Mutations in a nanobody directed at a RelE/StbE family toxin

The target was a RelE/StbE family addiction module toxin.

Target sequence: MLKIKQTSQFKKDLKAAIRQNCDLNILEQVIDKLAKQEPLDKKHRDHALTGKLKKYRECHITSDWLLMYQVKEDVLVLSLARLGSHAKLLGM

Starting nanobody, numbered sequentially: QLQLVESGGGLVQAGGSMRLSCAASGSGRYPLMGWHRQAPGKQRELVAAIFRDWPVDDDSVKGRFTISRDNTKNTVYLQMNSLKVEDTAVYYCARLAGSPRGDEYWGQGTQVTVSS

Co-folded model of the target and the binder:
């Protein structure tokens, strides 16, 4: 099971997501699967990012909410990087 | 059904410390939990919230209060340090809505009285 770490930006994103009614039950379930290195259900559309963000993966919590993360296998860490709408994360 | 039982309140001298506990029982997942307080004549205010075991608000009461969670005991804690007379209130544990369909659940509250 991977150790879960949060970036400073993820902590801010989570605070905003809570105020904006993100489904935290689904978020927790997705995080739990990722930490266990279990495949996500197809509906979450988990995929690798490209370009500047090629070290990251992205999945859908719901249609409105995306989780950006990195698995650092050499140190057994799940790093939670961003949480937000598609528009917010594209502006990175 | 979810039941929330607060404990740990009481009388404490200013400058002292106190730890409140909130035991949650029942089935289901409770990812977002929090503490609120209500002083006499004031509106209830959020003191701290926690998602899983991660505090959401890092500046609770100017850094004097720390929320934490032990999922193995289904318990949420509020560590209160450097207590002041103005911290006197009824403190409520709550399961906060964590989804559009989620209901909030509140405990009965525990009195905290800080004397000078």
């Amino acid at each position: 099971m991977l150790k879960i770490k949060q970036t400073s930006q993820f902590k801010k994103d989570l605070k905003a997501a809570i105020r904006q009614n993100c489904d935290l039950n689904i978020l927790e379930q997705v995080i739990d699967k990722l930490a266990k290195q279990e495949p996500l259900d197809k509906k979450h559309r988990d995929h690798a990012l490209t370009g500047k963000l090629k070290k990251y993966r992205e999945c859908h919590i719901t249609s409105d909410w995306l989780l950006m993360y990195q698995v650092k296998e050499d140190v057994l860490v799940l790093s939670l990087a961003r949480l937000g709408s598609h528009a917010k994360l594209l502006g990175m | 059904q979810l039941q929330l039982v607060e404990s740990g309140g009481g009388l404490v001298q200013a400058g002292g410390s106190m730890r409140l506990s909130c035991a949650a029982s029942g089935s289901g997942r409770y990812p977002l939990m929090g503490w609120h307080r209500q002083a006499p004549g004031k509106q209830r205010e959020l003191v701290a919230a926690i998602f899983r075991d991660w505090p959401v608000d890092d500046d609770s009461v100017k850094g004097r209060f720390t929320i934490s969670r032990d999922n193995t005991k289904n318990t949420v804690y509020l560590q209160m340090n450097s207590l002041k007379v103005e911290d006197t209130a009824v403190y409520y544990c709550a399961r906060l809505a964590g989804s559009p369909r989620g209901d909030e659940y509140w405990g009965q509250g525990t009195q905290v009285t800080v004397s000078s």

Every structure and binding effect described here was predicted by computation rather than measured.

1. The first candidate combined W54I, G102N and E104Y. Binder W54, in CDR2, lay against target I4, Q6, I31 and L80, while G102 and E104, in CDR3, had no lasting contact. Relative to the starting design, predicted affinity was raised. I54 rested on target Q6 and L14, and the other new residues only grazed the surface. Nearby, binder D57 gained a backbone hydrogen bond to target K15, and D58 a salt bridge to target R19. A smaller residue at 54 may have let CDR2 settle differently, but no mutation was tested alone. All three were carried forward.

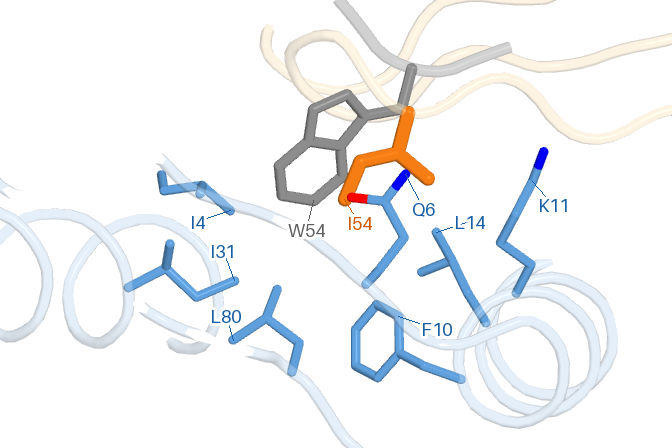
W54I, with the old side chain gray, the new one orange, and target residues including Q6, L14 and I31 blue. Each close-up shows one of several predicted models, with close polar atoms joined by dashes; only those that persist from model to model count as bonds in the text.

2. A49M, I54T and G98R came next. Binder A49 had grazed target I18, I54 had touched target Q6 and L14, and G98 had shared a backbone hydrogen bond with target L24. This variant was predicted to be about as effective as the best design so far, and was not kept. M49 pressed against target I18, and T54 hydrogen-bonded to target Q6, but R98 lost the backbone bond. Gains and losses may have cancelled.

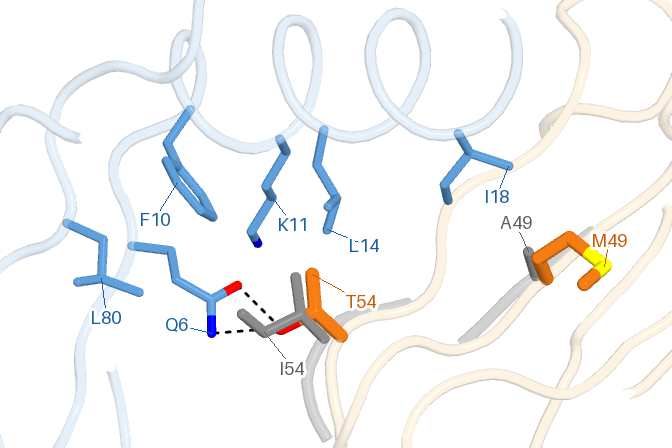
I54T and A49M beside target Q6, K11, L14 and I18.

3. V56W, D58Y and S99N replaced a valine lying on target L14 and K15, an aspartate paired with target R19, and a serine contacting target C22 and D23. Given these mutations, the candidate was expected to fall far short of the best design so far. W56 additionally reached target I18, but the R19 salt bridge disappeared, as did one between binder D59 and target K15. Lost charge pairing probably contributed.

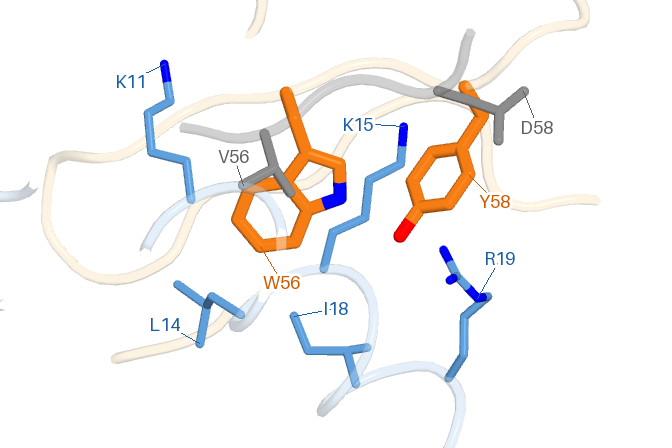
V56W and D58Y near target L14, K15, I18 and R19.

4. L96I altered a CDR3 leucine that only brushed target I18. The computed verdict was a roughly equivalent binder, and leucine was retained. Isoleucine made the same marginal contact, which may explain the tolerance, although binder G98 lost its backbone bond to target L24.

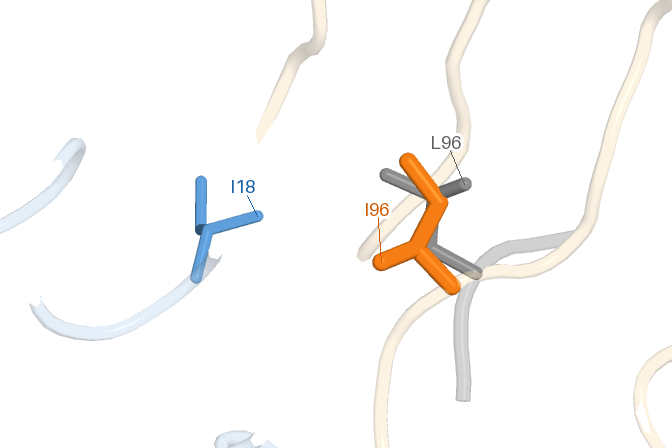
L96I beside target I18.

5. Y104L removed a CDR3 ring that skimmed target I18 and N21. The modelled interaction was essentially undisturbed, and the mutation was not adopted. Leucine made no lasting contact, suggesting that the tyrosine had contributed little.

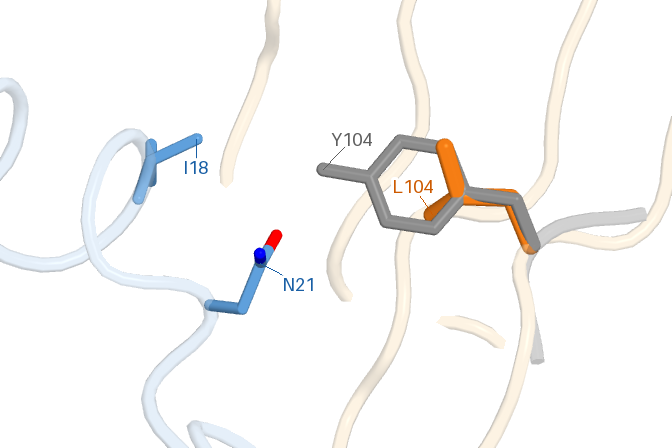
Y104L with target I18 and N21.

6. S99G replaced the CDR3 serine that lay against target D23 and shared a backbone hydrogen bond with target C22. Predicted affinity was neither appreciably raised nor lowered, so serine stayed. Glycine only grazed target D23 and N25, and the bond from binder G98 to target L24 also went. These backbone contacts appeared dispensable.

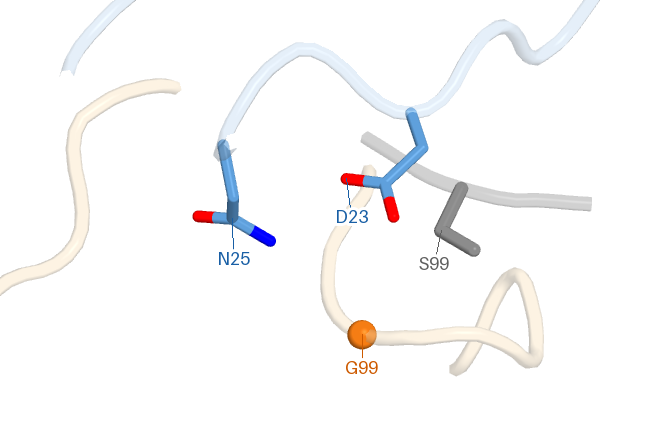
S99G near target D23 and N25, with the old binder laid onto the new pose.

7. P31R, F51P and N102M were made together. Binder P31, in CDR1, had touched target E28; F51, in CDR2, had nestled among target L14, L24, L27, E28 and I31; and N102 had been peripheral. As a variant of the best design so far, this was predicted to be a much weaker binder. It could not be placed reliably on the target, so its contacts were unknown. Proline at 51 plausibly vacated the hydrophobic patch and distorted the loop, though the other mutations may have contributed.

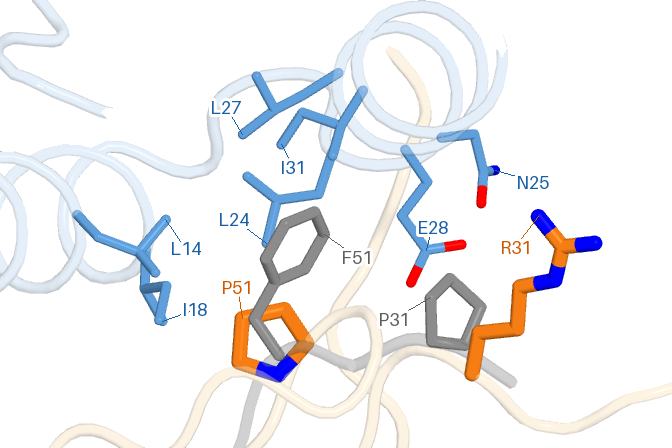
F51P and P31R with target L14, L24, L27, E28 and I31.

8. D58R reversed the charge of the CDR2 residue paired with target R19. Given this mutation, binding was expected to fall far below that of the best design so far. Arginine scarcely reached target K15 and R19, and binder D57 lost its bond to K15. New salt bridges from binder R29 and R52 to target D32 did not compensate. The likely cause was a positive charge facing basic residues where an acid had complemented them.

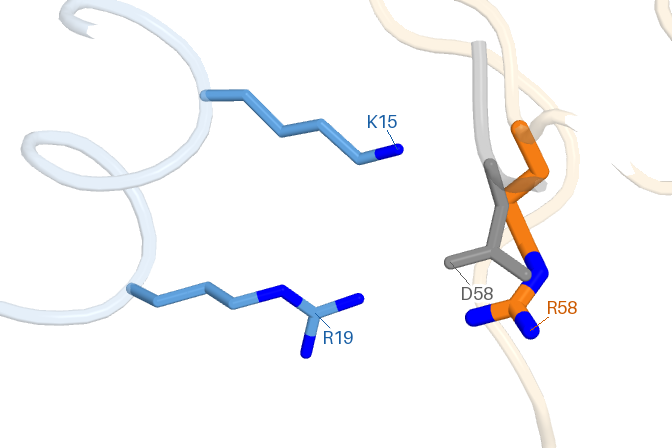
D58R beside target K15 and R19.

9. F51L, V56L and P100L put leucine in place of the ring on the target's hydrophobic patch, the valine on target L14 and K15, and the CDR3 proline on target D23. The predicted verdict was a severely impaired binder. No dependable arrangement of the complex emerged. Leucine may have been unable to replace the broad face of phenylalanine, but that effect was not isolated.

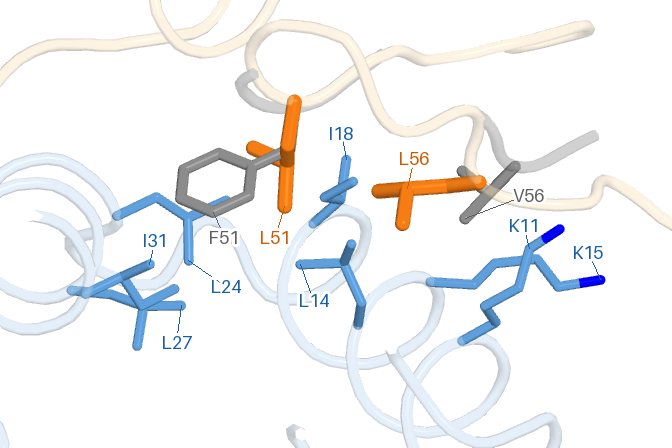
F51L and V56L near target L14, K15, L24 and L27, with the variant laid onto the earlier design's pose.

10. L32M changed a CDR1 leucine seated against target I18 and L24. With this mutation, the modelled interaction was reinforced. Methionine kept the same partners, while CDR3 changed its hold: binder L96 met target L24, and N102 hydrogen-bonded to the backbone of target C22 and L24. Binder G98 lost its backbone bond, and S99 left target D23. The more flexible methionine may have allowed CDR3 a better fit. L32M was carried forward.

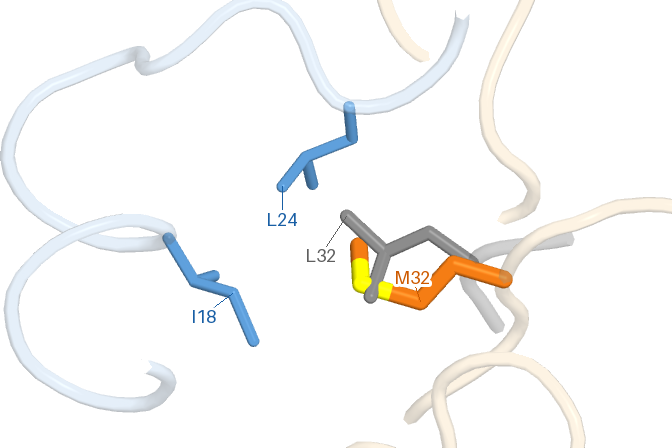
L32M against target I18 and L24.

11. R29T, P31V and G98R were applied to the new best design so far. Binder R29 had no persistent partner, P31 touched target E28, and G98 grazed target N25. Predicted affinity was about unchanged, and none was kept. T29 remained free, V31 preserved the E28 contact, and R98 formed a salt bridge with that glutamate. The cost of desolvating the charges may have offset their attraction.

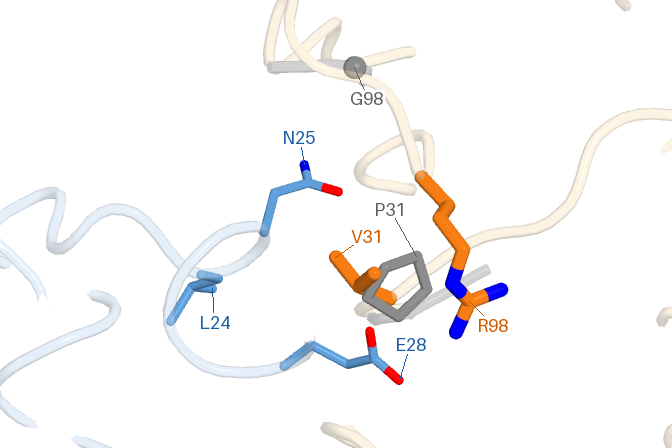
P31V and G98R with target L24, N25 and E28.

12. I54V, D57G and S99N altered the isoleucine on target Q6 and L14, the aspartate whose backbone bonded to target K15, and a serine now only brushing target N25. This variant was predicted to be a far weaker binder than the best design so far. The nanobody shifted, with M32 leaving target I18 and L24, and F51 leaving target L14. A shorter side chain at 54 and a flexible glycine at 57 may together have loosened CDR2.

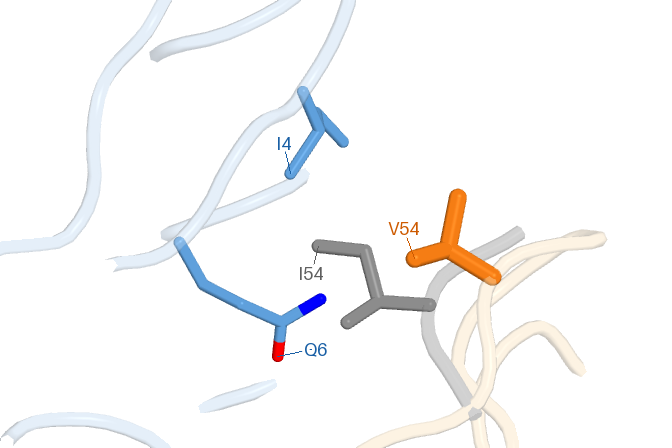
I54V near target I4 and Q6, with the old binder laid onto the new pose.

13. R101T shortened a CDR3 arginine in glancing contact with target D23 and N25. Given this mutation, the candidate was expected to fall short of the best design so far. Threonine had no lasting contact, binder L96 and V56 left target L24 and L14 respectively, and N102 lost its bond to target C22. Arginine may have supported the loop's position, since its own contacts hardly explained the loss.

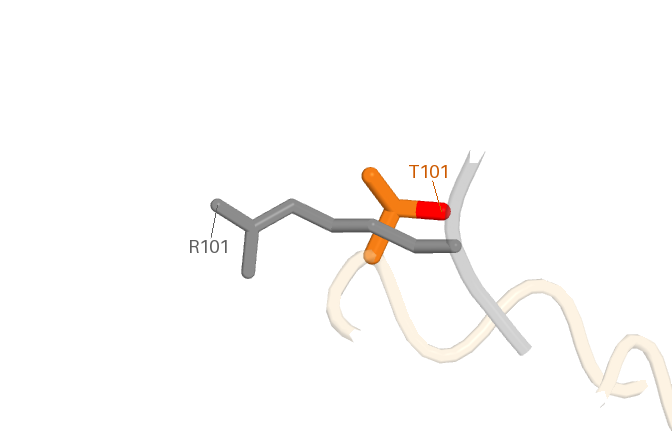
R101T, with the old binder laid onto the new pose.

14. D57Y placed a ring on the CDR2 residue whose backbone bonded to target K15. The computed verdict was a comparable binder, and aspartate was retained. The bond survived, presumably because it did not depend on the acidic side chain. New contacts from binder I54 to target K11 and from binder N102 to target D23 brought no evident benefit.

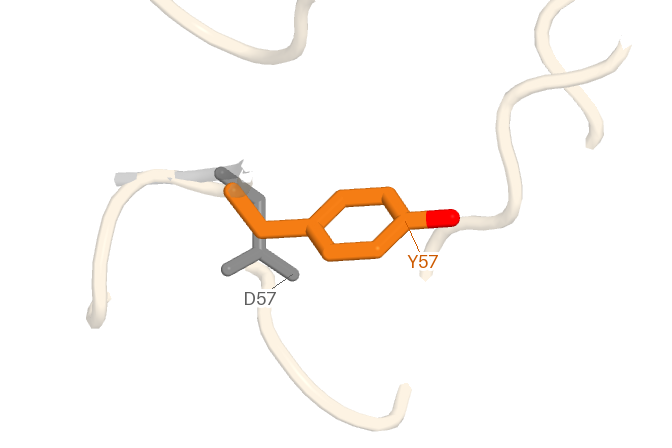
D57Y in the binder.

15. D58H, S99N and R101L replaced the partner of target R19 and two CDR3 residues that skimmed target N25. With these mutations, the predicted interaction was greatly undermined. The nanobody moved, H58 only grazed target K15, and binder A97 lost a backbone bond to target N25. Loss of the R19 salt bridge was again a likely cause, perhaps compounded by removal of binder R101.

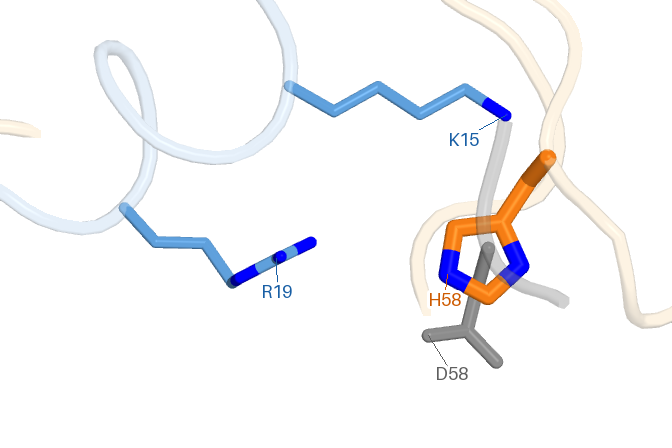
D58H beside target K15 and R19.

16. F51M, D57T and L96H changed the ring on the hydrophobic patch, the residue bonded to target K15, and the leucine on target L24. Relative to the best design so far, predicted affinity was lowered. T57 and H96 preserved those contacts, but M51 held only target L14 and L27, giving up L24, E28 and I31. Poorer coverage of the patch probably mattered, although binder A97 and N102 also lost hydrogen bonds.

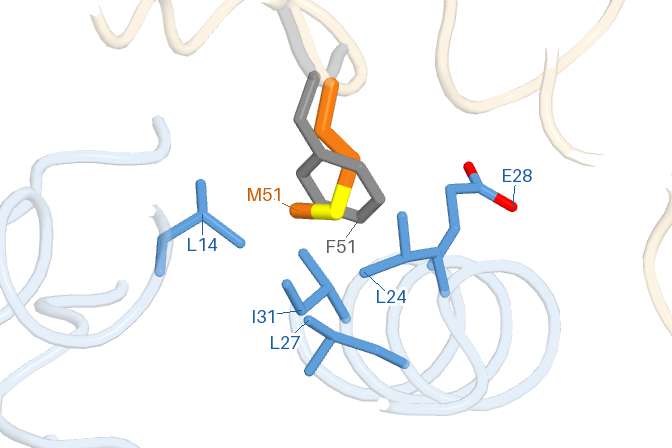
F51M among target L14, L24, L27, E28 and I31.

17. N102S shortened the CDR3 asparagine bonded to the backbone of target C22 and L24. As a variant of the best design so far, it was predicted to be a much weaker binder. Serine made no lasting contact, and binder L96 and A97 lost their holds on target L24 and N25. It was probably too short to replace an amide that could both donate and accept hydrogen bonds.

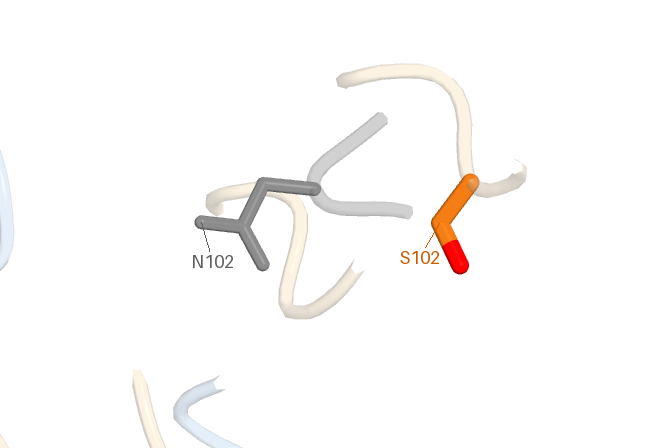
N102S, with the old binder laid onto the new pose.

The best design overall was candidate 10, carrying L32M, W54I, G102N and E104Y. Its interface was modelled with confidence, and it was predicted to bind far better than the starting nanobody.

Final sequence: QLQLVESGGGLVQAGGSMRLSCAASGSGRYPMMGWHRQAPGKQRELVAAIFRDIPVDDDSVKGRFTISRDNTKNTVYLQMNSLKVEDTAVYYCARLAGSPRNDYYWGQGTQVTVSS

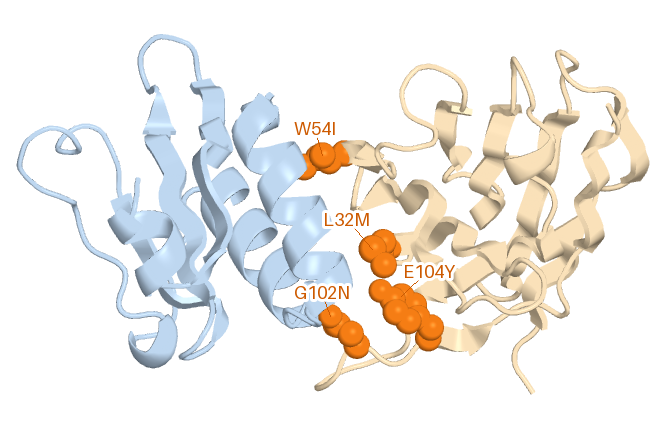
The final complex, with the target pale blue, the binder pale orange, and side chains that differ from the start as orange spheres.

The predictions favored a binder that covered the hydrophobic face of the target's helices and made polar contacts around it. Binder F51 supplied a central aromatic ring, flanked by aliphatic I54 and V56, while methionine was preferred to leucine at 32, against target I18 and L24. Acidic D58 and D59 complemented target R19 and K15, and basic R52 paired with target E28. In CDR3, the favored arrangement had the N102 amide on the backbone of target C22 and L24, with binder R101 retained beside it.

The clearest changes to avoid were a positive charge at binder position 58, serine at 102 and threonine at 101. Every combination that removed F51 or D58 was also predicted to bind less well, as was the one that trimmed I54 to valine and put glycine at 57. Single mutations at 96, 99 and 104, and tyrosine at 57, were tolerated but offered no predicted gain.